# Fitting a small helical binder to a DUF4352 domain

How does a small binder grip a surface where greasy side chains alternate with polar groups and exposed backbone? It has to cover the nonpolar patches while paying for the water it strips from everything else. That is the problem posed by our target, a DUF4352 domain-containing protein from Solirubrobacterales.

Target sequence: MLRLPRLNRNRMLVLLAACSLVVSGCGNKVENRTLGETEGVYVTVADLKYQVQLSRILNPAEVEDQSYLIGLGPEVTPPAPDETWFAVFMRVSNPTGERLEPTSQFSIVDTQEIEFEPVPVDNPFAYRPEMLGVGAVYPDQDSIAGQGVIQGSMLLFKVKIASLQNRPLELKIESEVTPPGEAVVDLDV

Starting binder, 64 residues: MTERQRELFAEWIIEQAEAALGGPITPERAEELLDYLFSGKSRQEDFYRSLPEDFKAIIEEADQ

Backbone model:
């Protein structure tokens, strides 16, 4: 009895020390990960860091969400009754010493492998890849998108409502520039 | 931007909102949306820059 509590305390001290060493020695290279298990995690594609700030359904009857839906491409139609507007807000960071262009290759895939491509839209919130300067962040902090509550640039999708039940939805991020890269982020929908 | 240019821009914005909704918006909703988008010159200028180039050309000719 008494030997066990003292042995347990010594094992607890060793365990705590081992846990401290594990915590101290668990320096993951999170800066280069290609799988994000949740929103808010940085993933690396072709040396740029991508972070999903938020994903959500848009309601075209609400004024804020109407502003996100201005400037749809000419062939874009409103959602059918089994579809909804869905937005992914993206932040991109360039930690390198080079000017680099963010990718435009995104898709959402559900667990049934149904795939959705971005809808063309052109407004101040929209994700519009341009050369990203050394140490810069997109969207620019001074832009409307950077000043917004979400602080991200919008990738717009039209998704099947049924696919929102086939979770997790994965955002695929791909780049074919040299070196090519890809990453996947599980959306918190 | 002239008053005429602003009117054309507002009409385009309402058309875009109705296209995304799939139907007409009420006059009250339209006024709310325009107030939201035109509440500052920076916001208005950002939306103007996002216009299709063909429509920008039409707006700029209306200033003549």
């Amino acid at each position: 009895m008494l030997r066990l509590p003292r042995l347990n305390r010594n094992r607890m001290l060793v365990l705590l020390a081992a846990c401290s060493l594990v915590v101290s020695g668990c320096g993951n290279k999170v800066e280069n990960r290609t799988l994000g298990e949740t929103e808010g995690v940085y993933v690396t594609v072709a040396d740029l860091k991508y972070q999903v700030q938020l994903s959500r359904i848009l309601n075209p009857a609400e004024v804020e969400d109407q502003s996100y839906l201005i400037g749809l491409g000419p062939e874009v139609t409103p959602p059918a009754p089994d579809e909804t507007w869905f937005a992914v807000f993206m932040r991109v960071s360039n930690p390198t010493g080079e000017r680099l262009e963010p990718t435009s290759q995104f898709s959402i895939v559900d667990t049934q492998e149904i795939e959705f491509e971005p809808v063309p839209v052109d407004n101040p919130f929209a994700y519009r890849p341009e050369m990203l300067g050394v140490g810069a962040v997109y969207p620019d902090q001074d832009s409307i998108a950077g000043q917004g509550v979400i602080q991200g640039s919008m990738l717009l999708f039209k998704v099947k409502i049924a696919s929102l039940q086939n979770r997790p939805l994965e955002l695929k991020i791909e780049s074919e520039v040299t070196p090519p890269g890809e990453a996947v982020v599980d959306l918190d929908v | 931007m002239t008053e005429r240019q602003r009117e054309l821009f507002a009409e385009w914005i309402i058309e875009q909102a109705e296209a995304a909704l799939g139907g007409p918006i009420t006059p009250e909703r339209a006024e709310e949306l325009l107030d939201y988008l035109f509440s500052g010159k920076s916001r208005q200028e950002d939306f103007y820059r996002s216009l299709p180039e063909d429509f920008k050309a039409i707006i700029e000719e209306a200033d003549q």

Nobody has made or assayed these binders, so every structure and binding effect here is a prediction.

Residues named below position 60 belong to the binder, and the rest to the target. Initially, binder helix 1 lies against L69 and I70, helix 2 against V63, Q66 and S67, and helix 3 against P124, F125 and I144. Each mutant is made from, and compared with, the best design so far, which we call the template.

## Helix 3 and its partners

We begin with D46->E, and predicted binding is much stronger. The aspartate in helix 3 rests against the target's P124 and I144. Glutamate keeps both, reaches S143 and hydrogen-bonds to the backbone of I144, while neighboring F47 also gains I144. The extra methylene probably brings the carboxylate within reach of that backbone. This becomes the template.

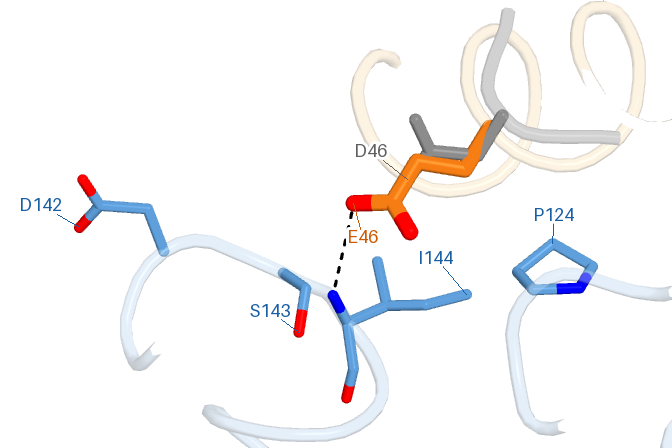
D46->E beside target P124, D142, S143 and I144, with the old side chain gray, the new one orange and target residues blue. Each close-up shows one of several predicted models, with close polar atoms joined by dashes; the description keeps to bonds found in a majority of the models.

R29->Y/R43->E gives a far poorer predicted binder. In helix 2, R29 hydrogen-bonds to the backbone of A61 and touches Q66; in helix 3, R43 lies against I144. Neither replacement holds a steady contact, the binder shifts, and E46 loses its backbone bond. Either arginine could matter, and we keep both.

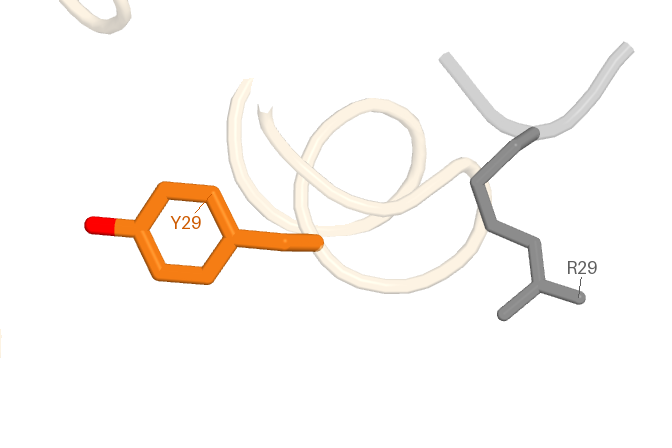
R29->Y, with the old binder overlaid on the new pose and no target residue near enough to draw.

With I25->Y/E46->F, the predicted effect is strongly negative. Loop residue I25 only grazes Q66, whereas E46 bonds to the target's backbone, which phenylalanine's side chain cannot do. That loss is a plausible cause, but the model cannot place this mutant reliably, and the tyrosine may contribute.

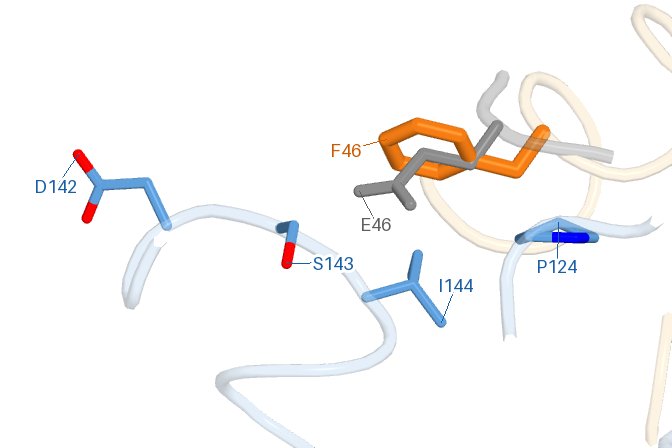
E46->F near target P124, D142, S143 and I144.

S50->P is less likely to bind, by the model. Serine sits against N123, while proline merely brushes I70 and G71 in a different binding arrangement. Proline lacks a backbone NH and may distort this end of helix 3.

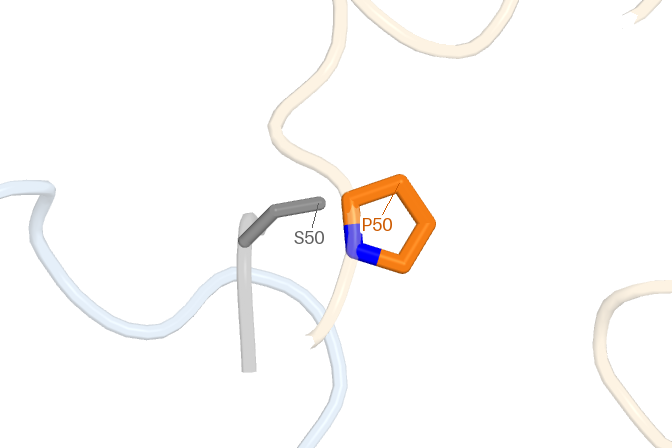
S50->P, with the old binder overlaid on the new pose and no target residue close enough to show.

L33->V/F47->Y is predicted to be very damaging. L33, in helix 2, covers V63 and Q66, and F47 nestles among S67, I70, P124, F125 and I144. Valine shortens the reach of one, and tyrosine adds a hydroxyl to the other in largely nonpolar surroundings. Both are possible explanations, since no dependable complex emerges.

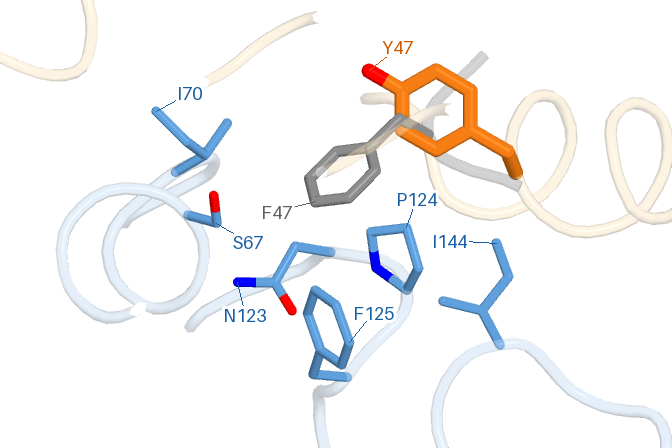
F47->Y among target S67, I70, N123, P124, F125 and I144.

For Q16->R/E46->S, predicted binding is much weaker. In the template, Q16 of helix 1 touches I70 and hydrogen-bonds to the backbone of G71. The mutant's placement is uncertain. Serine is probably too short for glutamate's bond to I144, although the bulkier arginine could also be responsible.

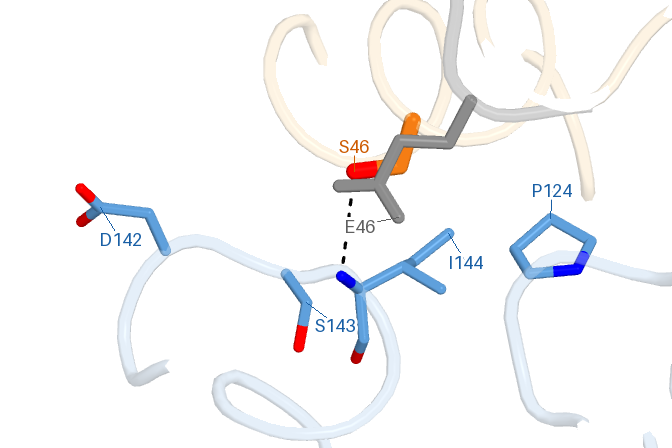
E46->S near target P124, D142, S143 and I144.

S42->K is predicted to be advantageous. Serine, in helix 3, scarcely reaches I144. Lysine lays its carbon chain against that residue and hydrogen-bonds to the backbone of D142, and the binder's I13 settles onto I70. As at position 46, a long chain with a polar tip seems to suit this loop's mixed chemistry. We carry K42 forward.

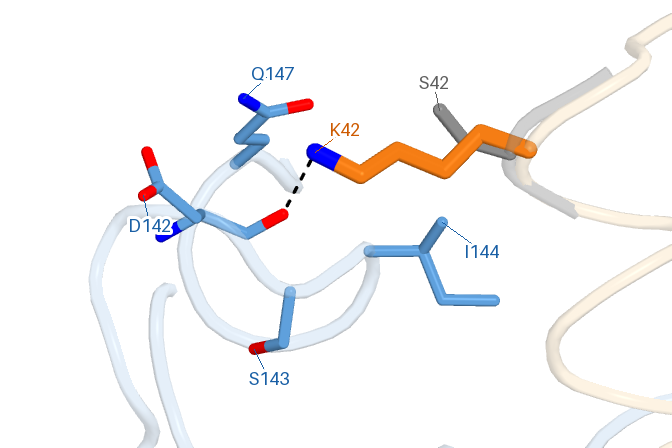
S42->K beside target D142, S143, I144 and Q147.

## Helices 1 and 2, along V63 to I70

A17->I/G40->N makes a better predicted binder. Alanine in helix 1 has only glancing contact with Q66 and I70, while isoleucine presses against both and adds L69. Elsewhere, Q16 gains its bond to G71, I13 leaves I70, and L33 leaves Q66. Loop position 40 has no lasting target contact before or after. Filling space at 17 is the likelier explanation, though it is not tested alone. Both changes enter the template.

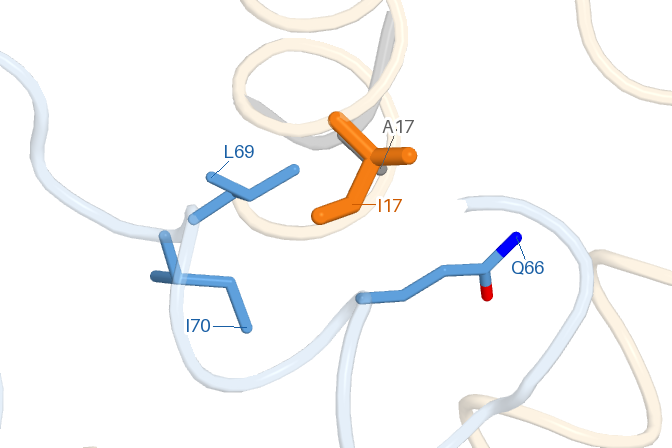
A17->I against target Q66, L69 and I70.

The predicted effect of L33->S/Y36->V is negative. In helix 2, L33 covers V63, and Y36 spans V63, E64 and S67. Serine trades its contact for a hydrogen bond to Q66, and valine retains only V63. New contacts elsewhere, including a bond from R43 to S67, apparently cannot make up for the smaller side chains.

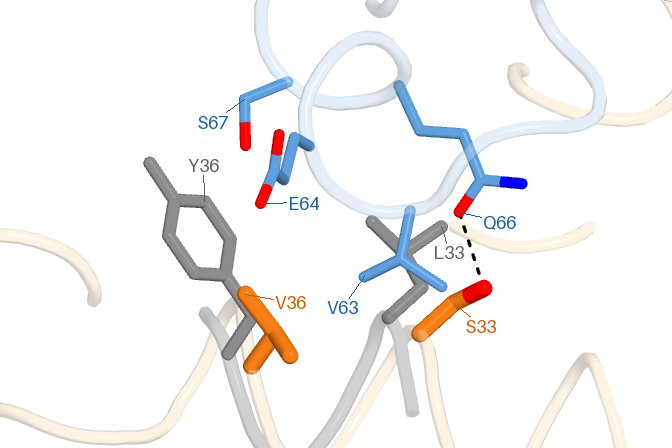
L33->S/Y36->V facing target V63, E64, Q66 and S67.

By the model, G22->F/Y36->H is far less likely to bind. Phenylalanine makes firm contact with P78, which the loop glycine only skims. Histidine, however, keeps V63 while losing E64 and S67, and Q16 loses its bond to G71. Tyrosine's reach may be missed again, or the loop may need glycine's flexibility.

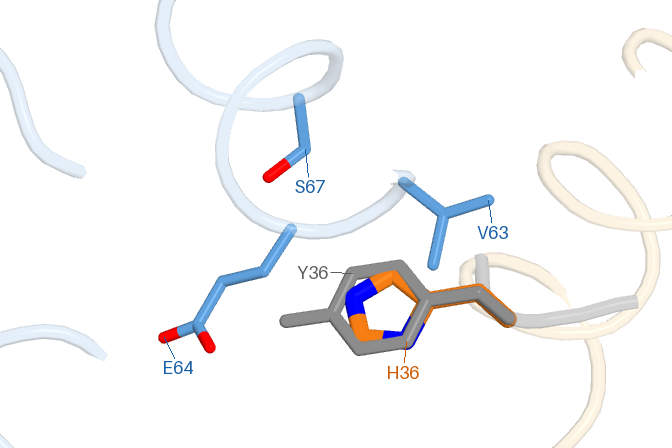
Y36->H beside target V63, E64 and S67.

Predicted binding falls sharply with I17->L/A20->L. Leucine at 17 keeps Q66 but loses L69 and I70. At 20, alanine touches L69 and bonds through its backbone to W85; leucine touches both residues but lacks that bond. Q16's bond to G71 also goes. Helix 1 seems to need a close fit that nonpolar bulk alone cannot supply.

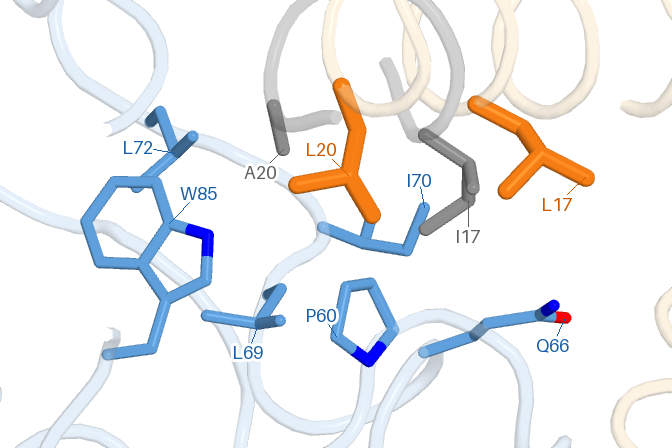
I17->L/A20->L near target P60, Q66, L69, I70, L72 and W85.

## Around I70 and P124, and behind the interface

I13->E/F47->L is a much poorer predicted binder. The first change puts a charge in helix 1 where isoleucine lightly touches I70, and the second removes the ring lying between I70, P124 and F125. Either could disrupt this nonpolar patch, but the modelled complex is too uncertain to tell us.

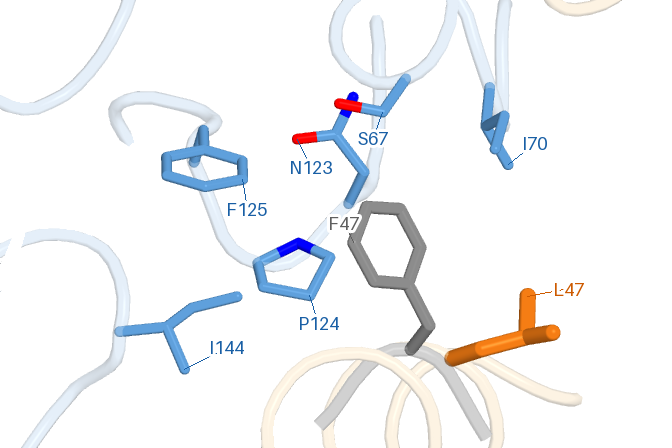
F47->L, overlaid on the earlier design's pose, with target S67, I70, N123, P124, F125 and I144.

For L51->A/F55->E, the predicted effect is positive. Position 51 is in a loop and 55 in helix 4, and neither engages the target steadily, before or after. I13 regains I70, while Q16 loses its bond to G71. The contacts do not explain the gain, which may come through the binder's own fold. This is our new template.

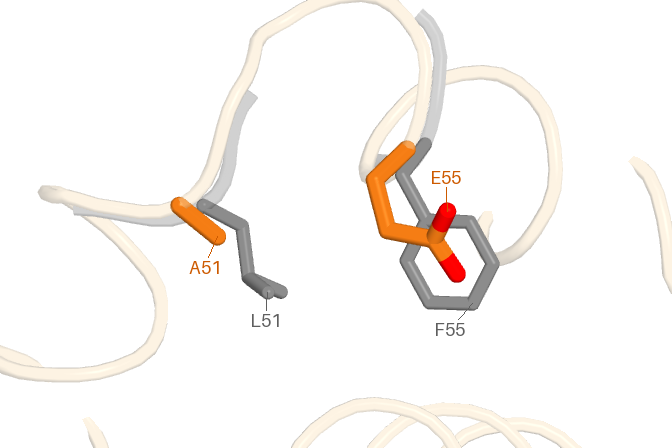
L51->A/F55->E, with no target residue near enough to draw.

K42->L/S50->P is predicted to be severely damaging. K42 touches S143 and I144 and bonds to D142's backbone, a bond that leucine's side chain cannot make. Proline replaces the serine against N123, a change already unfavorable alone. With no trustworthy placement, we cannot say how much each contributes.

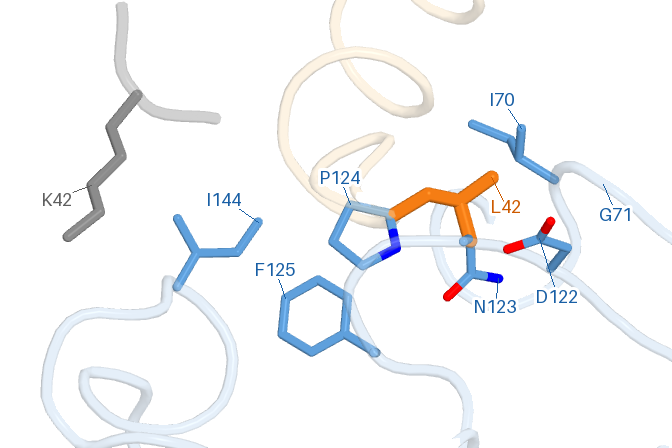
K42->L, overlaid on the earlier design's pose, with target residues including I70, N123, P124, F125 and I144.

L37->I is predicted to be tolerated, with essentially no change in binding. Leucine in helix 2 brushes S67 and I70, and isoleucine only I70. Meanwhile Y36 gains S67 and F47 loses N123. This peripheral position appears to accept either shape, and the template keeps leucine.

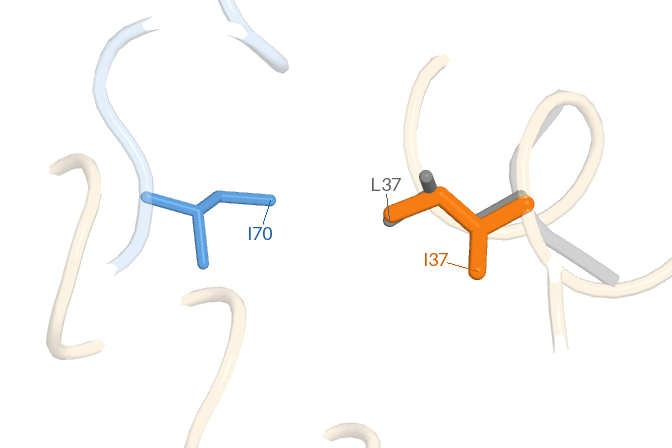
L37->I near target I70, with the old binder overlaid on the new pose.

With Q16->M/F47->L, predicted binding is weaker. Glutamine rests on I70, whereas methionine only skims I70 and G71. Leucine at 47 keeps I70 and P124 but gives up S67, N123, F125 and I144. Although L37 gains I70 and K42 gains Q147, the ring's broad coverage is probably missed. Methionine may share the cost.

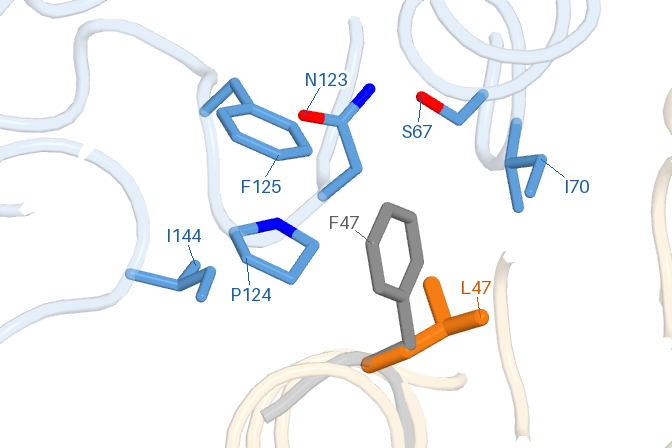
Q16->M/F47->L at position 47, among target S67, I70, N123, P124, F125 and I144.

## What this surface asks of a binder

The best design carries A17->I/G40->N/S42->K/D46->E/L51->A/F55->E. Its predicted binding is much stronger than that of the start, and its interface is modelled with confidence.

Final binder: MTERQRELFAEWIIEQIEAALGGPITPERAEELLDYLFSNKKRQEEFYRSAPEDEKAIIEEADQ

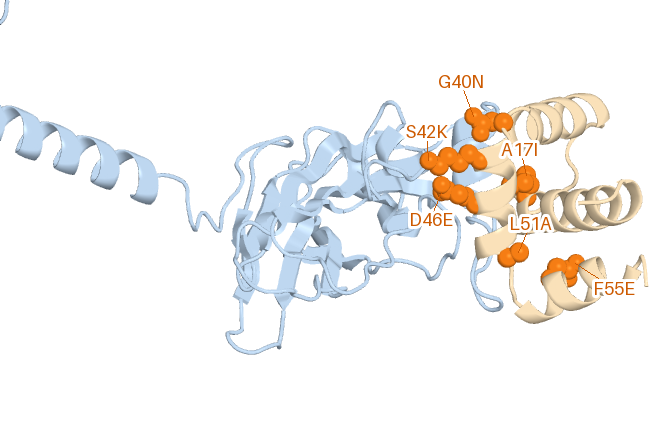
The final complex, with the target pale blue, the binder pale orange and the changed side chains as orange spheres.

The predictions favor long side chains with polar tips along the target's D142 to I144. Glutamate at 46 and lysine at 42 each combine packing with a hydrogen bond to the target's backbone, and both are supported by single changes.

Most other preferences are inferred from paired changes. The model favors phenylalanine at 47, bridging I70, P124, F125 and I144. On helix 1, it prefers isoleucine at 17 and a small alanine at 20 against L69, with W12, I13 and Q16 gathered around I70. On helix 2, it prefers the large L33 and Y36 over V63, with R29 reaching the backbone of A61.

The predictions argue against proline at 50, against short or purely nonpolar side chains at 42 and 46, and against replacing F47 or shrinking the residues over V63. A new contact is not enough if the existing fit suffers, and positions away from the target can still affect predicted binding.